Design review of a minibinder against a bacterial lumazine-binding protein

The binder covers a patch of the lumazine-binding protein where nonpolar side chains from strands and a helix meet, bordered by loops and charged residues.

Target sequence: MTNDTLDIQRIRQTVQLYFDGMYRSDVEKLKKAFHPSAALMGYFSGNLTRLPLEKWLEMVAARPSPAKNGEEYNMSLVSMDLTETVAVVKVRDYYLGLWFTDYLSLLKIEDTWRIVNKIFHHEPKVKAL

Starting binder, 63 residues: MSLEEEFEELLKELKRKGNDYGVFWAYMTKYYIEQARERGDDPEVEEYYRKGIKKLKKILKEQ

The predicted pose of the binder on its target:
């Protein structure tokens, strides 16, 4: 297995920890996926939002998970751009009633890949007819 | 003052102070309240308001 192939596989594993952590509100999986210094930033309901990882995890832990709410699992990797020790991954995820597009920045730290930044966009809520 | 009015006043104060964490917490709480209202679960709506008010007051106090 080449270094690029192994790196791609390990990045996919980190992204899967992110998906599973979000879907089940599994803070321990999210801590494994993210670097402790990571931050999340994006527009939520039109407001520029910036959260350190720890504060975001507190919010994740404080509410019922998508799984507990009966949401279907809809989280997938769209694209990956990898150069040596850095990567950007675009994902789409249905989370708490909204479709998000996330851009995850990752760094290779020893033999693991960690998310060091998340920027996000969510689509407006779809109105029922 | 109703629970909704009290919650909205706290959100206004968080915005005025530039407290991004508190503002985001408030909007996430509003999302769950909207879901509860769509289900017709009035006790859950009230619970989210009460818990949200308590949390937002704590965030303001710690700023």
């Amino acid at each position: 297995m080449t270094n690029d192939t192994l790196d791609i596989q390990r990045i996919r594993q980190t992204v899967q920890l992110y998906f599973d952590g979000m879907y089940r509100s599994d803070v321990e999986k999210l801590k494994k996926a993210f670097h402790p210094s990571a931050a999340l930033m994006g527009y939520f309901s039109g407001n520029l939002t910036r959260l350190p990882l720890e504060k975001w995890l507190e919010m994740v832990a404080a509410r019922p998970s998508p799984a507990k709410n009966g949401e279907e699992y809809n989280m997938s990797l769209v694209s990956m751009d990898l150069t040596e020790t850095v990567a950007v991954v675009k994902v789409r995820d249905y989370y708490l009633g909204l479709w998000f597009t996330d851009y995850l920045s990752l760094l290779k730290i020893e033999d693991t890949w960690r998310i060091v930044n998340k920027i996000f966009h969510h689509e407006p809520k779809v109105k029922a007819l | 003052m109703s629970l909704e009015e009290e919650f909205e006043e706290l959100l206004k104060e968080l915005k005025r102070k530039g407290n991004d964490y508190g503002v985001f917490w408030a909007y996430m709480t509003k999302y769950y309240i909207e879901q509860a209202r769509e289900r017709g679960d009035d006790p859950e709506v009230e619970e989210y308001y009460r818990k949200g008010i308590k949390k937002l007051k704590k965030i303001l106090k710690e700023q």

The binder's second helix lies across target Phe44, Leu51 and Met59 and reaches the loops bearing Arg63 and Leu96. Mutations are in this helix unless noted, and each step starts from the baseline, the best design so far. All structures and binding effects are computed, and none has been tested by experiment.

1. Asp20 to Ser and Tyr27 to Asn. All told, this variant is predicted to bind about as well as the baseline, which stays. Asp20 only grazes the target, while Tyr27 rests against target Phe44, Ser45 and Asn47, hydrogen-bonding to the last. The variant cannot be placed reliably, so why it tolerates losing that ring is unclear.

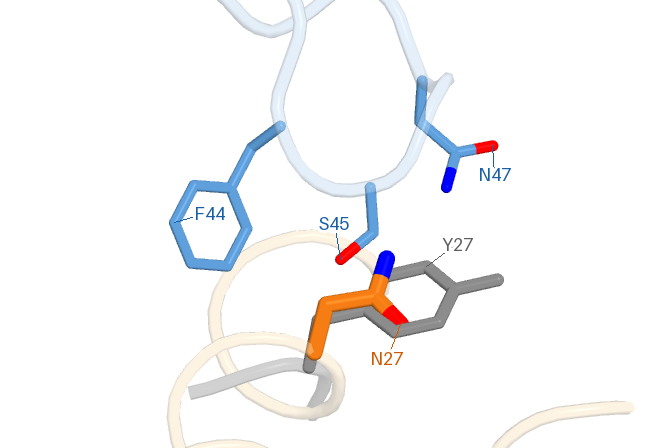
Binder Tyr27 to Asn, with the old side chain gray, the new one orange, and target Phe44, Ser45 and Asn47 blue. The close-ups each come from a single predicted structure, whose polar contacts are dashed; the discussion ignores those that don't recur across predictions.

2. Asp20 to Ile and Gln35 to Asp. Predicted affinity falls relative to the baseline. Both original residues are peripheral, Asp20 brushing target Leu48 and Arg50, and Gln35 target Lys125. These faint contacts do not explain the loss, and the new ones are uncertain.

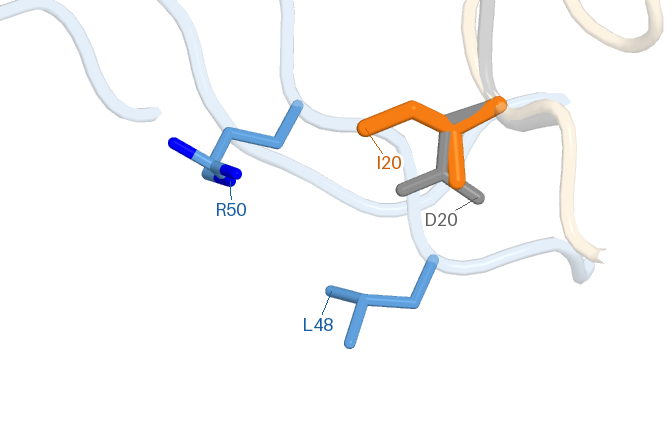
Asp20 to Ile, overlaid on the baseline pose, near target Leu48 and Arg50.

3. Thr29 to Leu and Tyr31 to Asp. The pair is likely a setback. Leucine lacks the hydroxyl of Thr29, which hydrogen-bonds to target Arg63, and aspartate may be too short to replace Tyr31 against the backbone of target Leu96 and Gly97. Without a dependable model, either could be responsible.

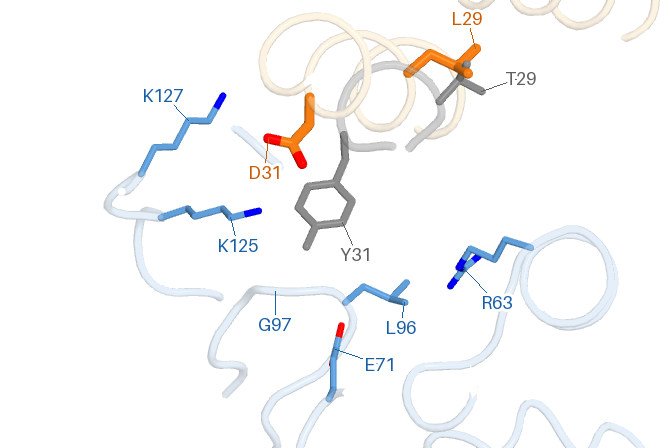
Thr29 to Leu and Tyr31 to Asp, with target Arg63, Leu96 and Gly97.

4. Trp25 to Phe and Tyr32 to His. The modeled effect is a probable impairment. Trp25 covers target Glu58, Met59, Ala62 and Arg63, and Tyr32 meets target Arg63, Pro64 and Leu96. Smaller rings plausibly bury less of this surface, though their placement is unresolved.

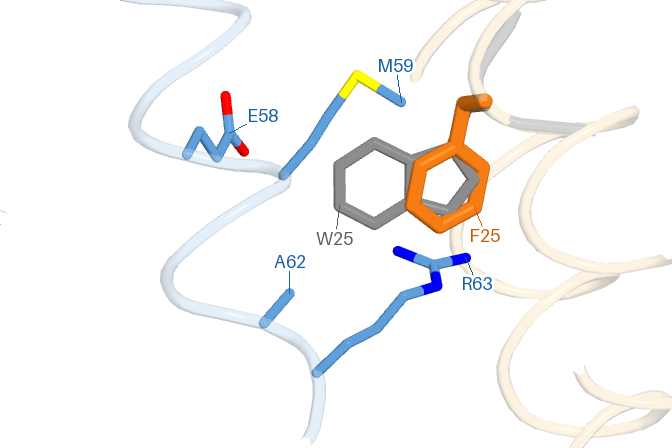
Trp25 to Phe, overlaid on the baseline pose, with target Glu58, Met59, Ala62 and Arg63.

5. Gln35 to Asp. Overall, this variant is expected to bind much like the baseline and is not kept. Its pose is uncertain, but the glancing contact with target Lys125 seems to matter little. That points to Ile20, alone or in combination, as the liability in step 2.

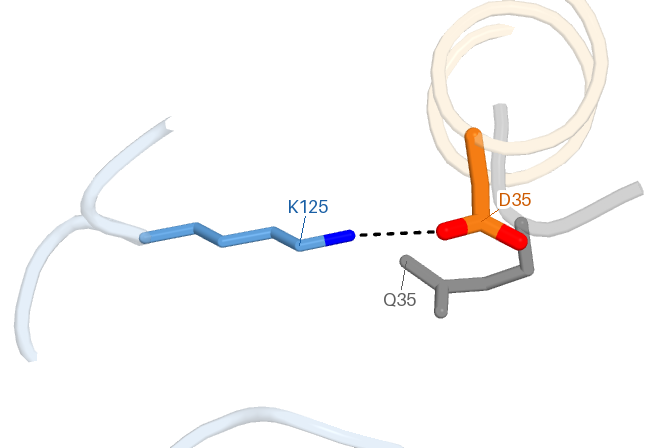
Gln35 to Asp beside target Lys125.

6. Phe24 to Lys and Tyr32 to Gln. Computed affinity drops. Phe24 sits among target Phe44, Thr49, Leu51 and Met59, a largely nonpolar site that should disfavor a charge. However, the ring at binder position 32 disappears too, and no clear pose separates the effects.

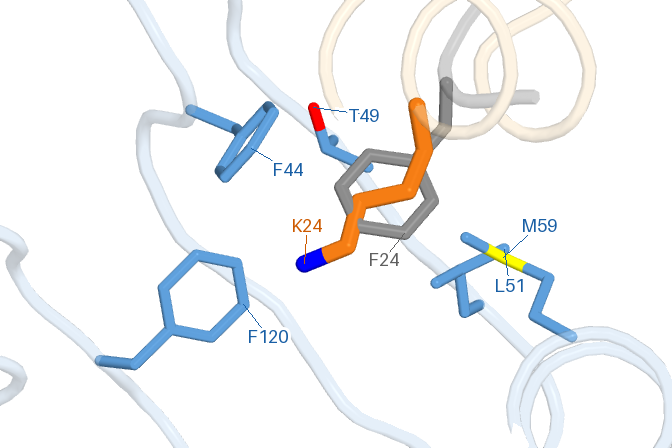
Phe24 to Lys among target Phe44, Thr49, Leu51, Met59 and Phe120.

7. Tyr21 to Leu and Glu34 to Tyr. These are a predicted setback. Tyr21 lies on target Leu51, Lys55 and Met59 and hydrogen-bonds to Glu58, whereas binder Glu34 hardly reaches target Lys125. Leucine may fit less well than a flat ring, but neither new side chain can be located with confidence.

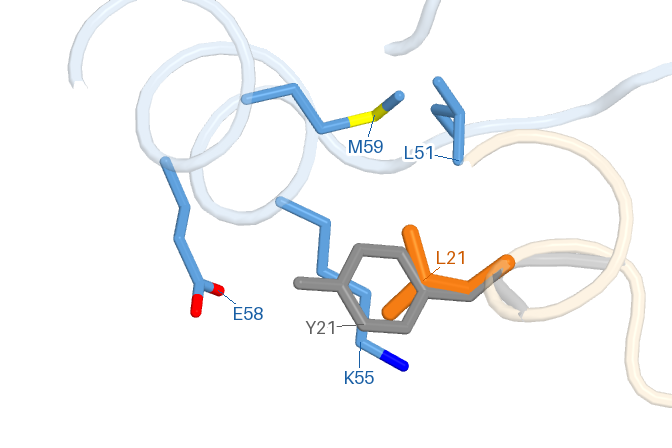
Tyr21 to Leu, overlaid on the baseline pose, with target Leu51, Lys55, Glu58 and Met59.

8. Tyr27 to Gln and Met28 to Pro. The prediction is a probable impairment. Both original residues touch target Phe44, and Met28 also meets target Met59. No reliable pose emerges. Proline lacks a backbone amide hydrogen and may distort the helix, adding to any lost packing.

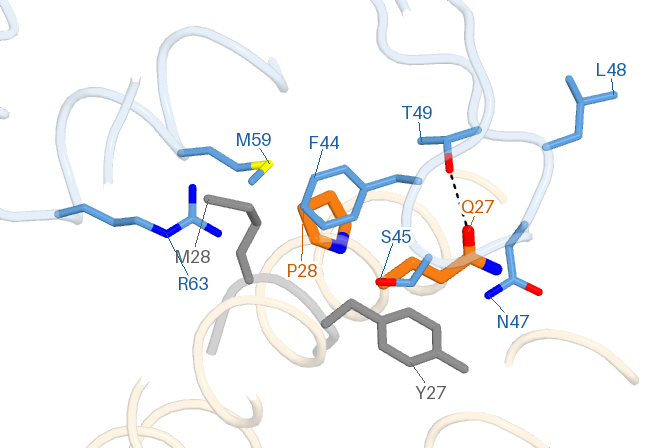
Tyr27 to Gln and Met28 to Pro, with target Phe44, Ser45, Asn47 and Met59.

9. Tyr21 to Phe. All told, the variant is predicted to bind more strongly and becomes the baseline. The ring stays on target Leu51, Lys55 and Met59 but gives up the hydrogen bond to Glu58, and binder Tyr31 loses its bond to the target Leu96 backbone. Perhaps the hydroxyl at position 21 costs more to strip of water than its bond repays.

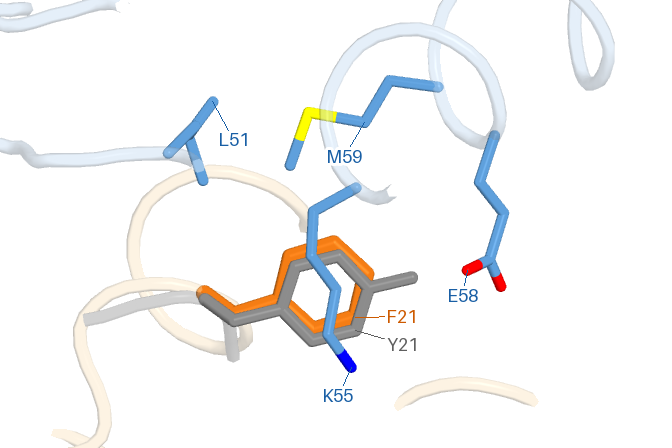
Tyr21 to Phe with target Leu51, Lys55, Glu58 and Met59.

10. Phe21 to Asn and Tyr32 to Trp. Predicted affinity falls steeply. Small, polar asparagine seems a poor partner for target Leu51 and Met59. Tryptophan may crowd the loop where Tyr32 hydrogen-bonds to the backbone of target Pro64. The pose is uncertain, and both may contribute.

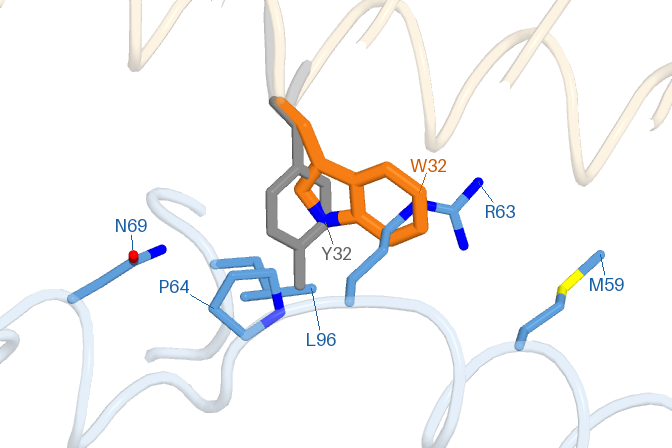
Tyr32 to Trp, overlaid on the baseline pose, with target Arg63, Pro64, Asn69 and Leu96.

11. Phe24 to Trp. This is likely an improvement and is carried forward. The indole keeps the old contacts, reaches target Phe120 and hydrogen-bonds to Thr49. It apparently fills the nonpolar site more fully while offering its NH to the polar rim. Binder Tyr32 also gains contact with target Asn69.

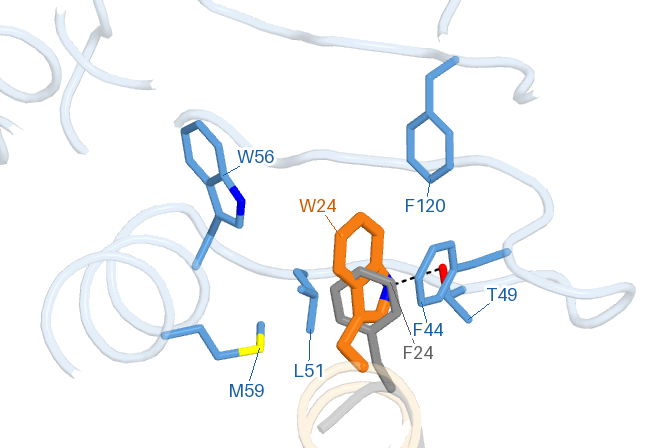
Phe24 to Trp among target Phe44, Thr49, Leu51, Trp56, Met59 and Phe120.

12. Tyr32 to Phe and Glu34 to Pro. The computed result is a large impairment. Phe32 still meets target Arg63, Pro64 and Leu96 but loses the Pro64 backbone bond and the Asn69 contact. Pro34 gives up a salt bridge to target Lys125 and may bend the helix. Binder Trp24 loses its bond to target Thr49, and new contacts from binder Met28 and Tyr31 evidently do not compensate.

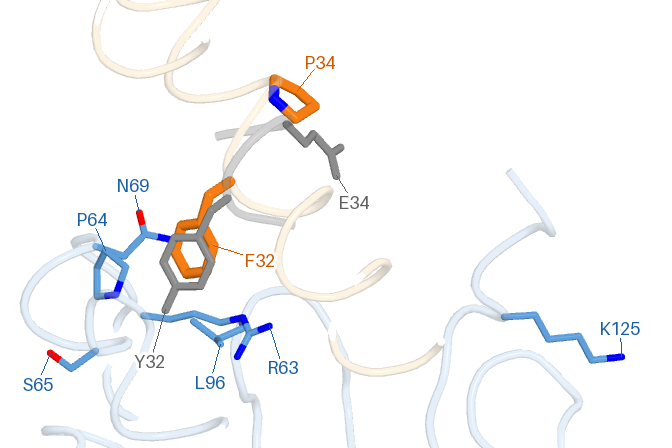
Tyr32 to Phe and Glu34 to Pro, with target Arg63, Pro64, Asn69, Leu96 and Lys125.

13. Phe21 to Lys. This variant is predicted to bind far more weakly. Phe21 lies against target Leu51, Lys55, Glu58 and Met59. Lysine has no settled placement, but as a lone mutation it suggests that covering this patch with a ring outweighs any possible pairing with target Glu58.

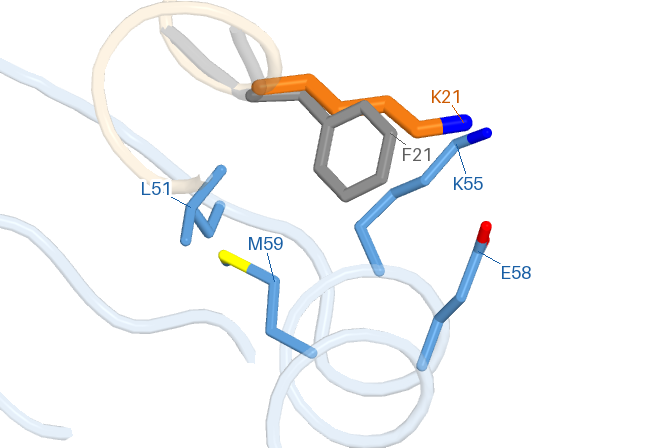
Phe21 to Lys, overlaid on the baseline pose, with target Leu51, Lys55, Glu58 and Met59.

14. Val23 to Ile and Tyr31 to Arg. Modeled affinity rises, and both join the baseline. Ile23 reaches target Thr49, where valine has no lasting contact. Arg31 trades tyrosine's hydrogen bonds to target Asn69 and Glu71 for one to the Leu96 backbone, and lies along Leu96 and Leu98 despite the nearby positive charge of target Lys125. Binder Trp24 adds contact with target Trp56, and binder Gln35 bonds to target Glu71. Neither mutation can be credited alone.

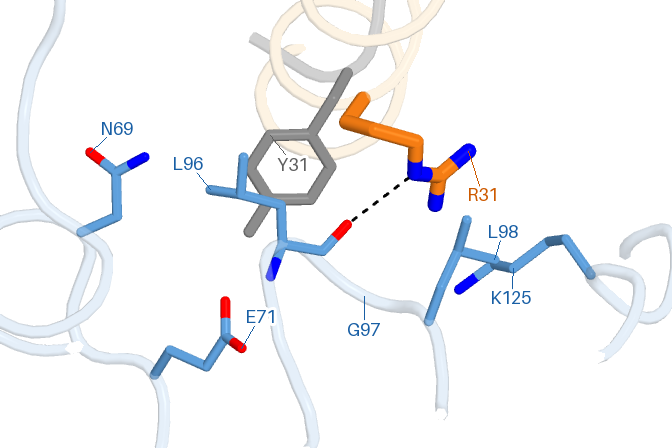
Tyr31 to Arg with target Asn69, Glu71, Leu96, Leu98 and Lys125.

15. Trp24 to Leu and Arg31 to Gln. Together they are likely a setback. Leu24 loses target Leu40, Trp56 and Phe120, along with the Thr49 hydrogen bond. Gln31 keeps the bond to the target Leu96 backbone, so underfilling at position 24 is the more plausible cause, although neighboring contacts also shift.

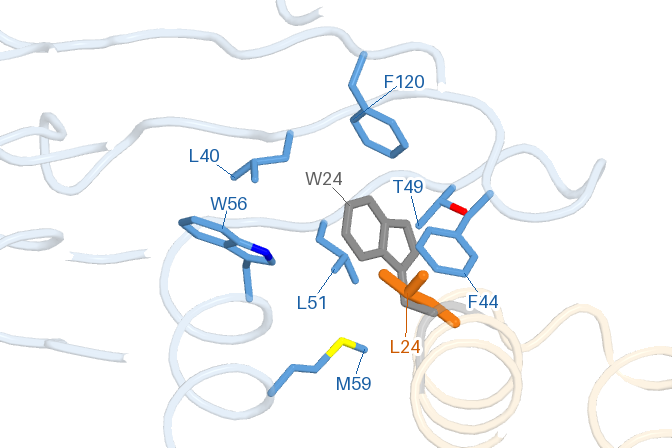
Trp24 to Leu among target Leu40, Phe44, Thr49, Trp56 and Phe120.

16. Lys15 to Glu, in the first helix, and Lys30 to Gly. The prediction is a probable improvement, and both are kept. Glu15 adds a hydrogen bond to the existing contact with target Asn47. Lys30 has no stable contact and Gly30 only skims target Ala128, but removing the side chain may make room for the target's tail. Binder Tyr27 now meets target Lys127 and Ala128, and binder Tyr49 meets target Leu129. The mutations' separate contributions are unknown.

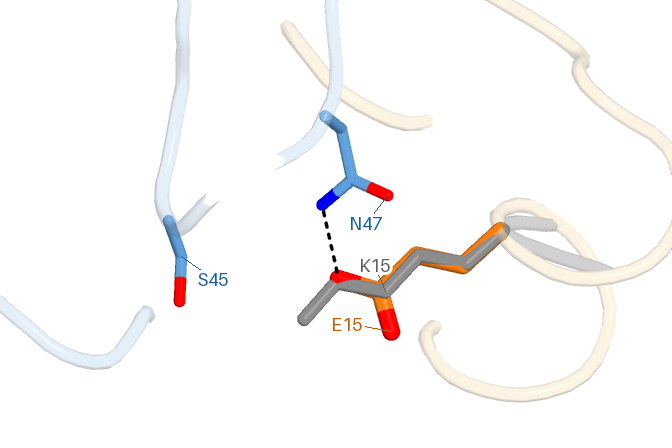
Lys15 to Glu beside target Ser45 and Asn47.

17. Tyr32 to His. On balance, the variant is expected to bind more weakly and is dropped. Histidine stays on target Arg63 and Pro64 and hydrogen-bonds to Asn69, but loses Leu96 and the Pro64 backbone bond. Tyrosine's longer reach seems to suit this site, even though binder Met28 and Gln35 gain packing in the variant.

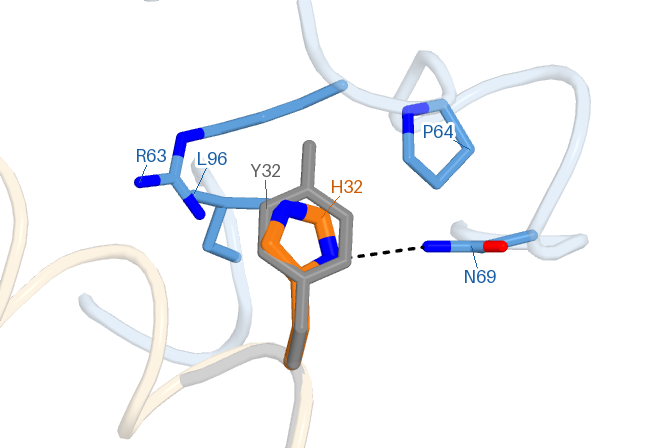
Tyr32 to His with target Arg63, Pro64, Asn69 and Leu96.

The best design comes from step 16 and is predicted to bind far better than the start. It carries Lys15 to Glu, Tyr21 to Phe, Val23 to Ile, Phe24 to Trp, Lys30 to Gly and Tyr31 to Arg.

Final binder: MSLEEEFEELLKELERKGNDFGIWWAYMTGRYIEQARERGDDPEVEEYYRKGIKKLKKILKEQ

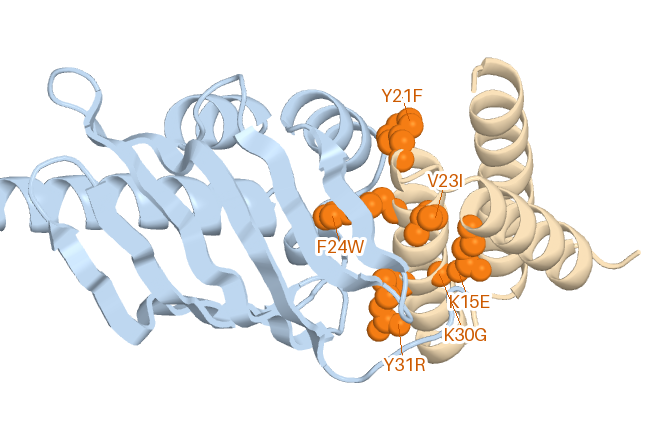
The final complex, with the target pale blue, the binder pale orange and the mutated side chains as orange spheres.

The predictions favor a helix that presents aromatic rings to target Phe44, Leu51 and Met59. Single mutations give the clearest support to three binder residues: a plain phenyl ring at 21, a tryptophan at 24 that fills the nonpolar site and bonds to target Thr49, and a tyrosine at 32 that reaches the target Pro64 backbone. Binder Trp25, Tyr27, Met28 and Thr29 complete this face, though none is tested alone.

Around that core, the models favor binder Ile23 with Arg31, and Glu15 with Gly30, each supported only as a pair. They disfavor lysine at 21 and histidine at 32. On the less certain evidence of paired mutations, they also argue against nonaromatic residues at 21 or 24, isoleucine at 20, and proline within the binding helix.